Shaping an antibody interface against a DUF2712 protein

The target is a DUF2712 domain-containing protein from Bifidobacterium mongoliense. Its site combines a strand surface, carrying aromatic and charged side chains, with neighboring loops. The binder is an antibody Fv with a heavy chain (HC) and a light chain (LC).

Target sequence: MYAWSNTYRTPPRAKQDRSSSYVKLNAKSNGGSIWAWIETPSSTNVGTAVVNVGVGQQRFITQNVYENGYRQALLGVSDANSDLAAAKVSGVWSSDSV

Starting binder: VH: DVKLQESGGGLVQPGGSLKLSCAASGFTISSYDMSWVRQTPEKRLEWVAYISSYRGTTYYPDTVKGRFTISRDNAKNTLYLQMNSLKEDTAMYYCARDSPRPQLKRLMDVWGAGTTVTVSS VL: DIQMTQSPSSLSASLGGKVTITCKASQDIHYNLAWYQHKPGKGPRLLIHWTSRLQPGIPSRFSGSGSGRDYSFSISNLEPEDIATYYCLQYYSLYTFGGGTKLEIK

Backbone model:
Amino acid sequence: MYAWSNTYRTPPRAKQDRSSSYVKLNAKSNGGSIWAWIETPSSTNVGTAVVNVGVGQQRFITQNVYENGYRQALLGVSDANSDLAAAKVSGVWSSDSV
Amino acid sequence: DVKLQESGGGLVQPGGSLKLSCAASGFTISSYDMSWVRQTPEKRLEWVAYISSYRGTTYYPDTVKGRFTISRDNAKNTLYLQMNSLKEDTAMYYCARDSPRPQLKRLMDVWGAGTTVTVSS
Amino acid sequence: DIQMTQSPSSLSASLGGKVTITCKASQDIHYNLAWYQHKPGKGPRLLIHWTSRLQPGIPSRFSGSGSGRDYSFSISNLEPEDIATYYCLQYYSLYTFGGGTKLEIK
Repeated sequence: MYAWSNTYRTPPRAKQDRSSSYVKLNAKSNGGSIWAWIETPSSTNVGTAVVNVGVGQQRFITQNVYENGYRQALLGVSDANSDLAAAKVSGVWSSDSV
Repeated sequence: DVKLQESGGGLVQPGGSLKLSCAASGFTISSYDMSWVRQTPEKRLEWVAYISSYRGTTYYPDTVKGRFTISRDNAKNTLYLQMNSLKEDTAMYYCARDSPRPQLKRLMDVWGAGTTVTVSS
Repeated sequence: DIQMTQSPSSLSASLGGKVTITCKASQDIHYNLAWYQHKPGKGPRLLIHWTSRLQPGIPSRFSGSGSGRDYSFSISNLEPEDIATYYCLQYYSLYTFGGGTKLEIK
């Protein structure tokens, strides 16, 4: 996953159950951490947690995508470092944690 | 309760200098990324300076780089813009705060009402 | 530097009508586009971020869309309080505002 801006949203994936989503940050060009959260393609209110993820760390992200009747989810990320510089990030994520 | 108030604008000769202030209330300025944005007489908006909350990293567009300096005084909860070698810099100057929300990273969500700088002989 | 070309520079429309404003970037900005409303005597107000995400408290008659280099902003059911100048902002790399669109209600 690449981001030259400090904010990125992935292509959507199927959400198949109520389980938390998952993210792992493998690398970040400017070091530090990211913020990560869950949305749907129509966006909006799904009760998402917003979690801080350092390089080499992984986190579960609670949300209500499935409970609210949606069947797709996407990952939003932003640079948790407070600067204007672009960052390249790599990692993995899953809409369902099982 | 969150408010920004610019001051220090005025009339200045070409080649002159001016320092703008932006007083913050309702939040701690050192915890937020901050910017200066100006509106020209032609009603164009131009970003002119940025300072990060973390290490005080600054960014400028080429049009003002080397002439403008953004800084802050955390004890006074105030942001500054030092403008030197003034030329085509007549504008209304706004200070702006970046949103603290991760989903709104880099987006300025609180602005002052502005202060006018006029560069003329 | 990323250039932003905003069209039109001015608009005149009737109450209850619909207007559309466009911004074109000089390169792909990957949805990193916001829309601001600016009224005299006040600072700009953020309406939309990430192309189409409305800020809390912004009426749903405001909308945004686009991708790549081409982005649009619309106001439906125009009301008198919508008289303002509107700007797009790219925030993919540094900041560039569009040239602005002055909206008048006739």

Numbering is sequential along each chain, and three-letter residue names without an HC or LC label belong to the target. All structures and effects on binding here are computed, not measured. Each variant is compared with the baseline, the best design so far, and its changes are kept only if it does better.

The first variant changes HC aspartate 33 to tyrosine and LC asparagine 32 to glutamine. The aspartate, in CDR-H1, grazes Ser82, while the asparagine, in CDR-L1, hydrogen-bonds to Ser5. With these changes, the binder is predicted to bind much less strongly. No reliable pose emerges. Both replacements are larger, so crowding is plausible, but their effects cannot be separated.

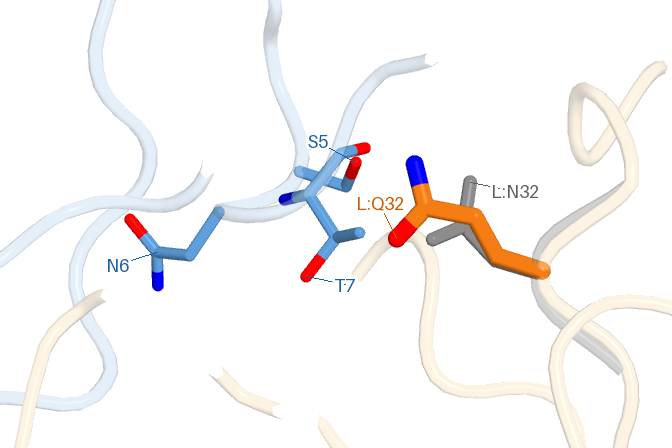
LC asparagine 32 to glutamine is overlaid on the baseline pose, with the old side chain gray, the new one orange, and target Ser5, Asn6 and Thr7 blue. These views use one predicted model apiece and draw its polar contacts as dashes; the discussion ignores those that don't recur across predictions.

LC Arg53, in CDR-L2, forms a salt bridge with Glu39 but also lies near the positive Arg9. Following a change of LC arginine 53 to glutamate, predicted binding is far weaker. The pose becomes uncertain. Reversing the charge probably turns attraction to Glu39 into repulsion, outweighing any benefit near Arg9.

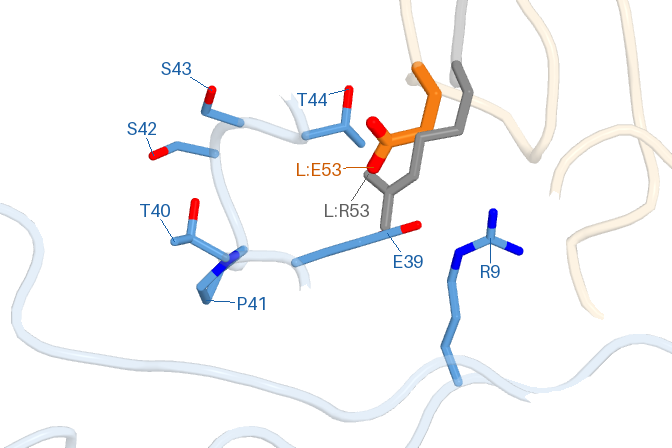
LC arginine 53 to glutamate is shown with target Arg9, Glu39 and Pro41.

Next, HC lysine 105 changes to proline in CDR-H3. The lysine rests against Ser78 and Asp79 and hydrogen-bonds to the backbone of Asp79 and Asn81. This variant's modelled grip is much looser, and its placement is unresolved. Proline cannot donate those hydrogen bonds and may also distort the loop.

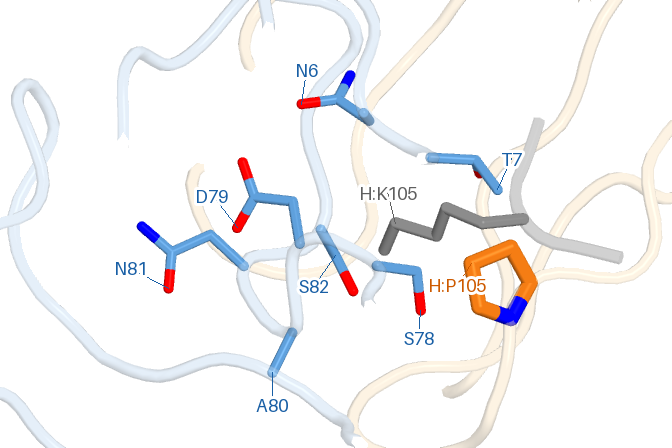
HC lysine 105 to proline is overlaid on the baseline pose near target Ser78, Asp79 and Asn81.

Another variant pairs HC serine 53 to methionine, in CDR-H2, with LC asparagine 32 to glycine. The original residues hydrogen-bond to Ser82 and Ser5, respectively. The computed interaction is roughly preserved, so the baseline stays. Methionine only brushes Ser82, glycine makes no lasting contact, and HC Lys105 loses its bond to Asn81. These bonds may contribute little, although the two changes could also offset each other.

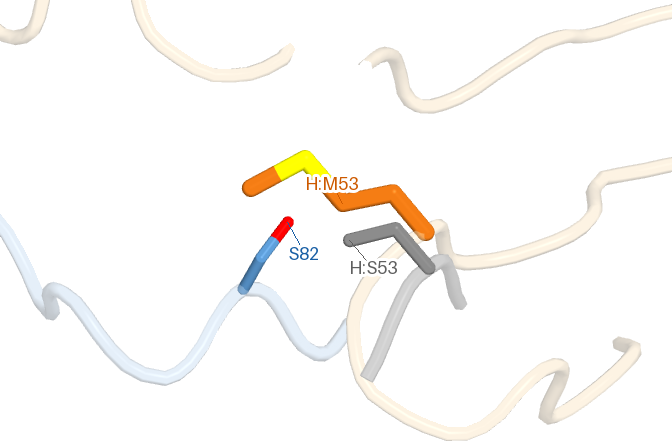
HC serine 53 to methionine is shown beside target Ser82.

In CDR-H3, HC Arg106 hydrogen-bonds to the backbone of Asp83 and lies against Leu84. If we change HC arginine 106 to methionine, the binder is expected to bind less strongly. It can no longer be placed with confidence. Methionine keeps a long, flexible side chain, so the likely cost is the loss of arginine's charged, hydrogen-bonding tip.

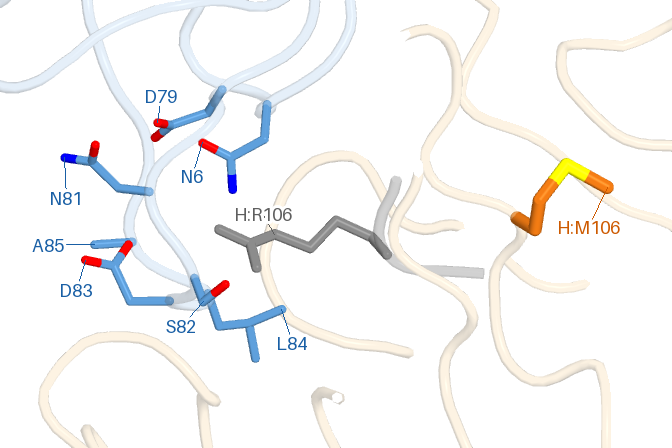
HC arginine 106 to methionine is overlaid on the baseline pose near target Asp79, Asp83 and Leu84.

In the same loop, HC Pro102 nestles against Trp35 and Val50, and its backbone hydrogen-bonds to Ser78. After HC proline 102 changes to tryptophan, predicted binding is much weaker, with no dependable pose to inspect. The large indole may not fit where the compact ring sits, and the loop also gives up proline's rigidity.

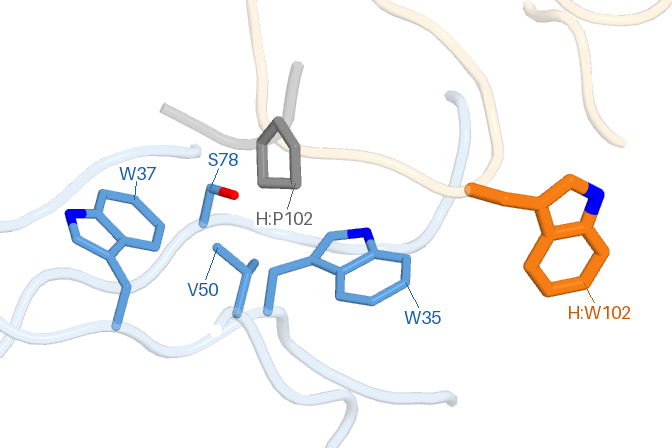
HC proline 102 to tryptophan is overlaid on the baseline pose near target Trp35, Trp37, Val50 and Ser78.

Changing HC serine 53 to phenylalanine replaces a hydrogen-bond partner of Ser82 with an aromatic ring. The modelled grip is hardly tighter or looser than before, and the change is not kept. The ring scarcely meets Ser82, and HC Ser52 loses its bond to that residue's backbone. The position seems to have room for bulk without profiting from it.

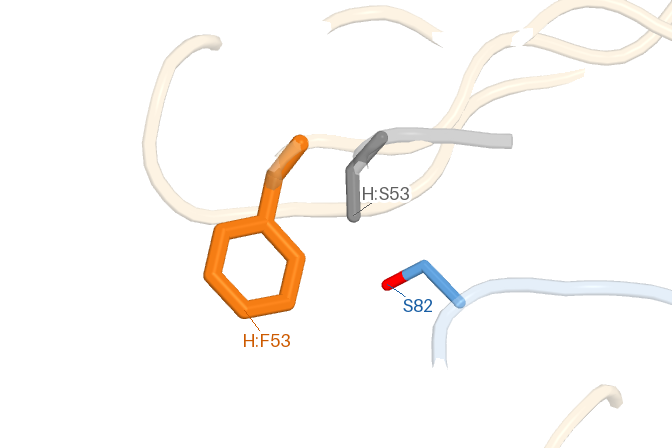
HC serine 53 to phenylalanine is shown beside target Ser82.

Now consider LC serine 93 to asparagine, in CDR-L3, where the serine has no consistent contact with the target. In this variant the predicted interaction is greatly strengthened, and it becomes the baseline. Asparagine sits against Ala86 and hydrogen-bonds to its backbone. Elsewhere, HC Tyr59 gains packing and a hydrogen bond with Asp83, HC Tyr54 moves from Ser82 to Asn81, and HC Lys105 loses its bond to Asn81. The longer amide probably reaches a backbone group that serine cannot, anchoring this end of the target loop.

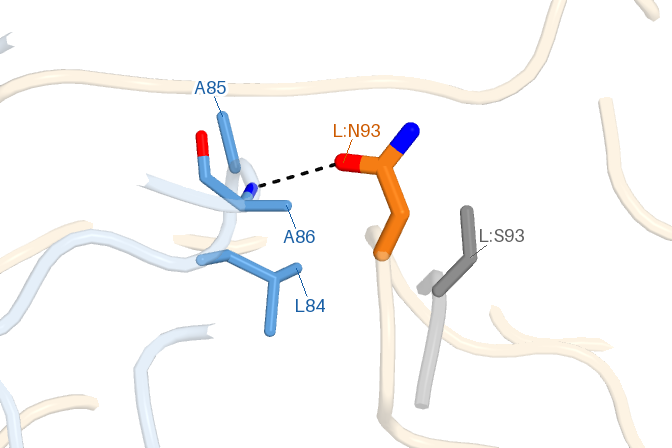
LC serine 93 to asparagine is shown with target Leu84, Ala85 and Ala86.

HC Tyr54, in CDR-H2, now leans on Asn81. With HC tyrosine 54 changed to serine, the binder is predicted to bind more strongly, and the change is carried forward. Serine itself only skims Ser82. However, HC Asp33 gains a hydrogen bond to Ser82, and HC Tyr50 contacts Asp83 and bonds to its backbone, while HC Ser52 loses its bond to the Ser82 backbone and LC Tyr92 leaves Trp4. Removing the ring may let neighboring residues settle closer to the target loop.

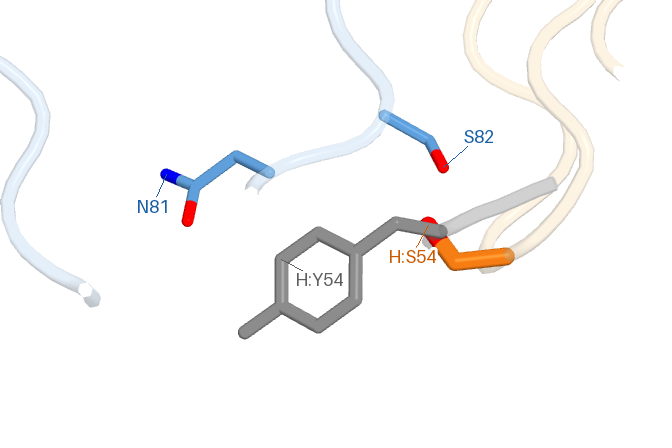
HC tyrosine 54 to serine is shown with target Asn81 and Ser82.

The next variant changes LC asparagine 93 to phenylalanine, replacing the amide that touches and bonds to Ala86. Following this change, computed binding is far weaker. The pose shifts, leaving phenylalanine in glancing contact with Trp4. HC Tyr50, HC Tyr59 and HC Arg106 also pick up Trp4, while HC Asp33 loses Ser82 and HC Trp47 loses Leu84. The ring cannot supply the bond to Ala86, which supports the idea that this bond helps position the binder.

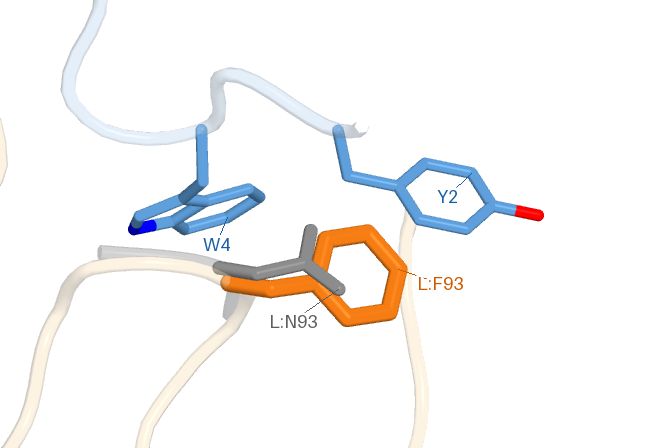
LC asparagine 93 to phenylalanine is shown near target Tyr2 and Trp4, with the baseline binder overlaid on the new pose.

Next door, LC Leu94 packs against Leu84, and their backbones share a hydrogen bond. The LC leucine 94 to valine variant has a much looser predicted grip. Valine keeps no stable contact, and HC Tyr50 loses its hold on Asp83, although new contacts appear elsewhere with Trp37 and Pro41. Valine is also hydrophobic, but it is shorter and branches near the backbone, so it probably cannot reach Leu84 in the same way.

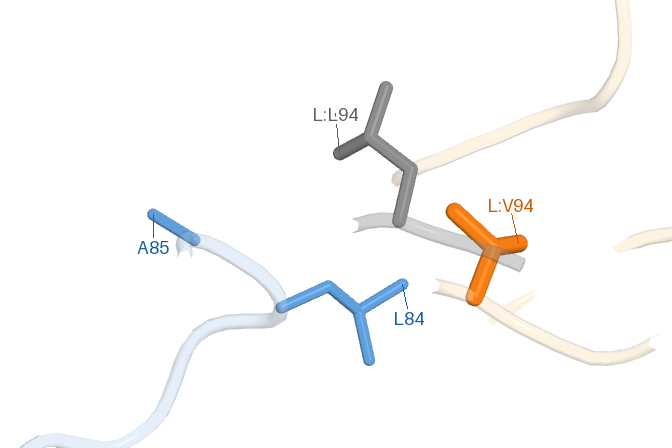
LC leucine 94 to valine is shown with target Leu84 and Ala85.

In this baseline, HC Asp33 both touches Ser82 and hydrogen-bonds to it. When HC aspartate 33 changes to phenylalanine, the modelled interaction is greatly weakened. The ring lies against Ser82 and Leu84, but the binder shifts, separating HC Trp47 from Leu84 and HC Tyr50 from Asp83. New bonds from HC Ser54 to Ser82 and from LC Asn32 to Ser5 do not compensate. An aromatic ring seems too bulky here, which would also fit the earlier variant containing tyrosine.

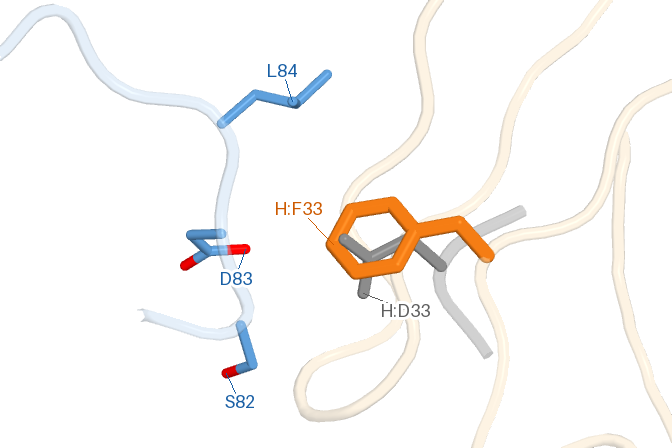
HC aspartate 33 to phenylalanine is shown with target Ser82, Asp83 and Leu84.

Back in CDR-H3, HC Gln103 rests on Trp37, and its backbone hydrogen-bonds to Arg9. If HC glutamine 103 changes to asparagine, the binder is expected to bind less strongly. Asparagine retains the Trp37 contact, but the bond to Arg9 disappears. Reaching Trp37 with a shorter side chain may pull the backbone out of position.

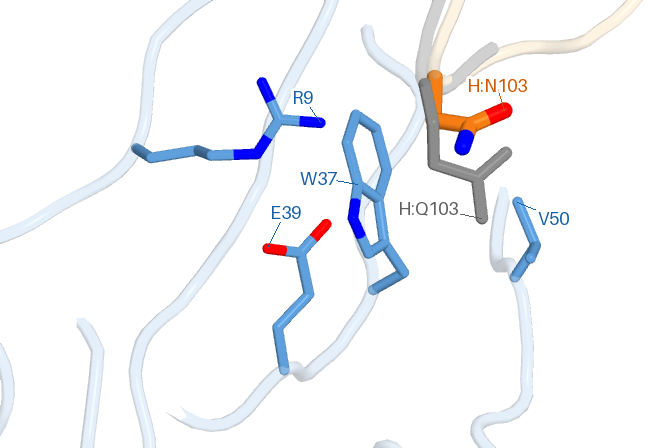
HC glutamine 103 to asparagine is shown with target Arg9, Trp37 and Glu39.

A related variant changes HC glutamine 103 to proline, again replacing the partner of Trp37 and Arg9. After this change, predicted binding is far weaker, and no clear arrangement of the complex emerges. Proline lacks glutamine's reach, and placing it directly after HC Pro102 probably forces an unsuitable loop shape.

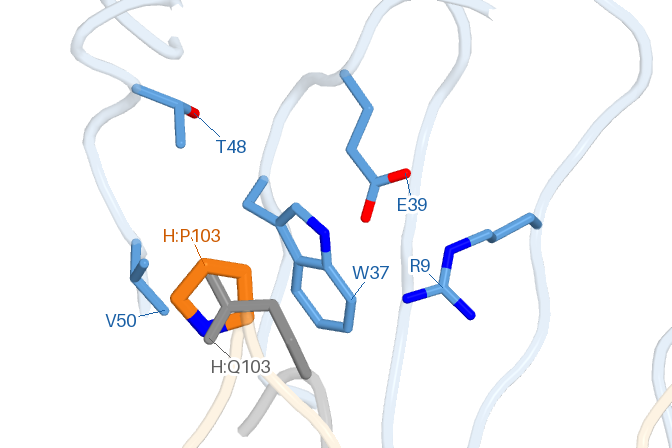
HC glutamine 103 to proline is shown with target Arg9, Trp37 and Val50.

Now take HC tyrosine 50 to tryptophan together with LC histidine 30 to threonine. The tyrosine, in CDR-H2, contacts Asp83 and Leu84 and hydrogen-bonds to their backbone, while the histidine, in CDR-L1, has no regular partner. This variant's computed grip is tighter, and both changes enter the baseline. Tryptophan gives up those hydrogen bonds but spreads across Ser82, Asp83 and Leu84, and threonine meets Tyr8. The LC Tyr92 backbone gains a bond to Asn6, while HC Asp33 keeps its bond to Ser82 but loses the packing. Broader surface contact may explain the gain, though neither change can be credited alone.

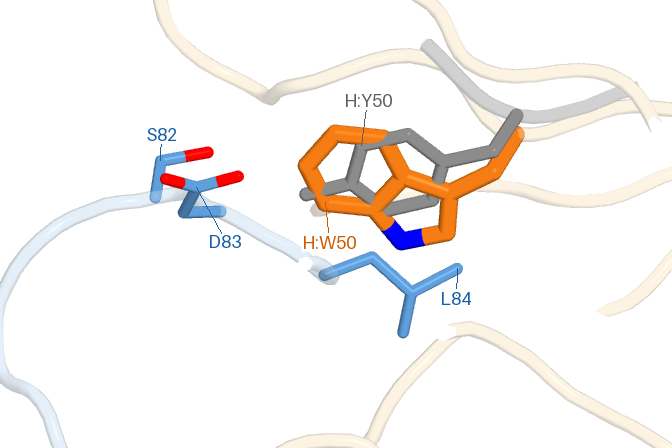
HC tyrosine 50 to tryptophan is shown with target Ser82, Asp83 and Leu84.

Another pair changes HC lysine 105 to phenylalanine and HC arginine 106 to glutamate. The lysine touches Ser78 and bonds to the backbone of Asp79 and Asn81. The arginine now forms a salt bridge with Asp79, lies against Asn6 and Leu84, and hydrogen-bonds to Asn6 and the backbone of Asp83 and Ala85. The predicted interaction is greatly weakened, and the pose is uncertain. The pair removes hydrogen-bond donors and likely puts negative charge against an acidic stretch, but each change's share is unknown.

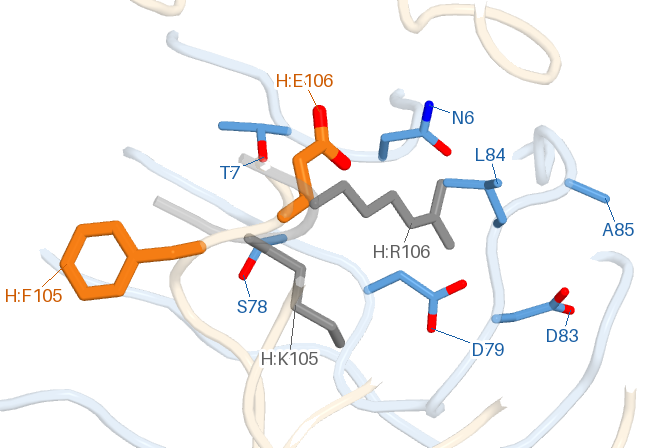
HC lysine 105 to phenylalanine and HC arginine 106 to glutamate are overlaid on the baseline pose near target Asn6, Asp79, Asp83 and Leu84.

LC Asn32 makes only light contact with Asn6 and Thr7 in this baseline. With LC asparagine 32 changed to tyrosine, the binder is predicted to bind much less strongly. Tyrosine presses against Ser5 and Thr7 and bonds to the Thr7 backbone. HC Trp50 and HC Arg106 pick up Trp4, but HC Asp33 and HC Trp50 lose Ser82, and HC Trp47 loses Leu84. The ring may win its local contacts by levering the heavy chain away from more valuable ones.

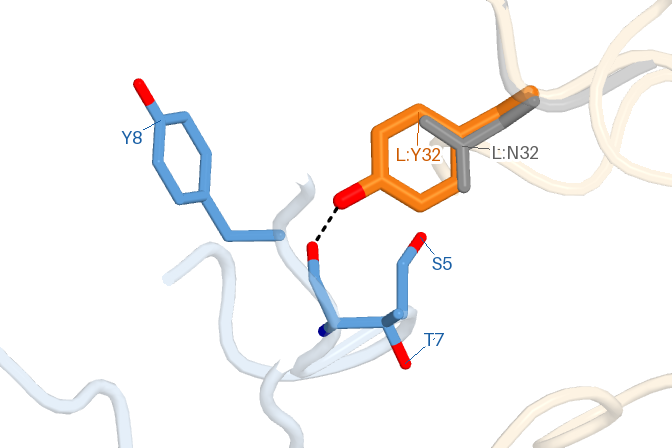
LC asparagine 32 to tyrosine is shown near target Ser5, Thr7 and Tyr8, with the baseline binder overlaid on the new pose.

The best design overall combines LC serine 93 to asparagine, HC tyrosine 54 to serine, HC tyrosine 50 to tryptophan and LC histidine 30 to threonine. It is predicted to bind far more strongly than the starting binder, and its interface is modelled with confidence.

Final binder: VH: DVKLQESGGGLVQPGGSLKLSCAASGFTISSYDMSWVRQTPEKRLEWVAWISSSRGTTYYPDTVKGRFTISRDNAKNTLYLQMNSLKEDTAMYYCARDSPRPQLKRLMDVWGAGTTVTVSS VL: DIQMTQSPSSLSASLGGKVTITCKASQDITYNLAWYQHKPGKGPRLLIHWTSRLQPGIPSRFSGSGSGRDYSFSISNLEPEDIATYYCLQYYNLYTFGGGTKLEIK

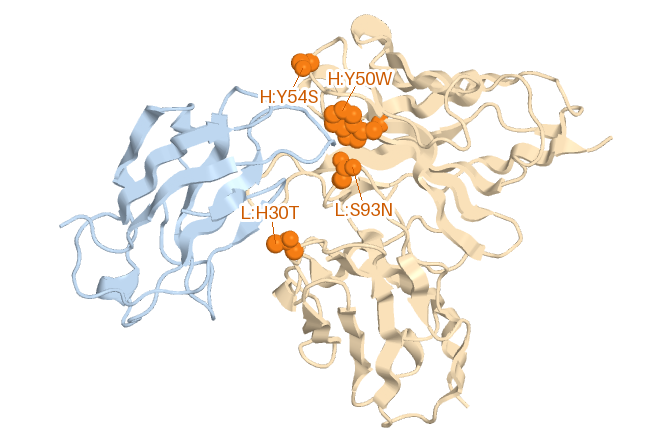
The final complex is shown with the target pale blue, the binder pale orange, and side chains that differ from the start as orange spheres.

The predictions favor a binder that surrounds the target stretch from Asp79 to Ala86. Leu84 calls for hydrophobic neighbors, supplied by HC Trp47, HC Trp50, HC Tyr59, LC Leu94 and LC Tyr95. Ser82 suits small polar residues at HC 33 and HC 54, and the backbone of Ala86 suits asparagine at LC 93. Long, positive side chains at HC 105 and HC 106 serve Asp79 and the loop backbone. On the strands, the favored residues are proline at HC 102 against Trp35 and Val50, glutamine at HC 103 against Trp37, and arginine at LC 53 opposite Glu39, with LC Trp50 covering Thr7 to Arg9.

The same predictions tolerate bulk at HC 53 but disfavor aromatic rings at HC 33, HC 102, LC 32 and LC 93. They also argue against shortening HC 103 or LC 94, placing proline at HC 103 or HC 105, and removing or reversing the positive charges that face the target's acidic residues.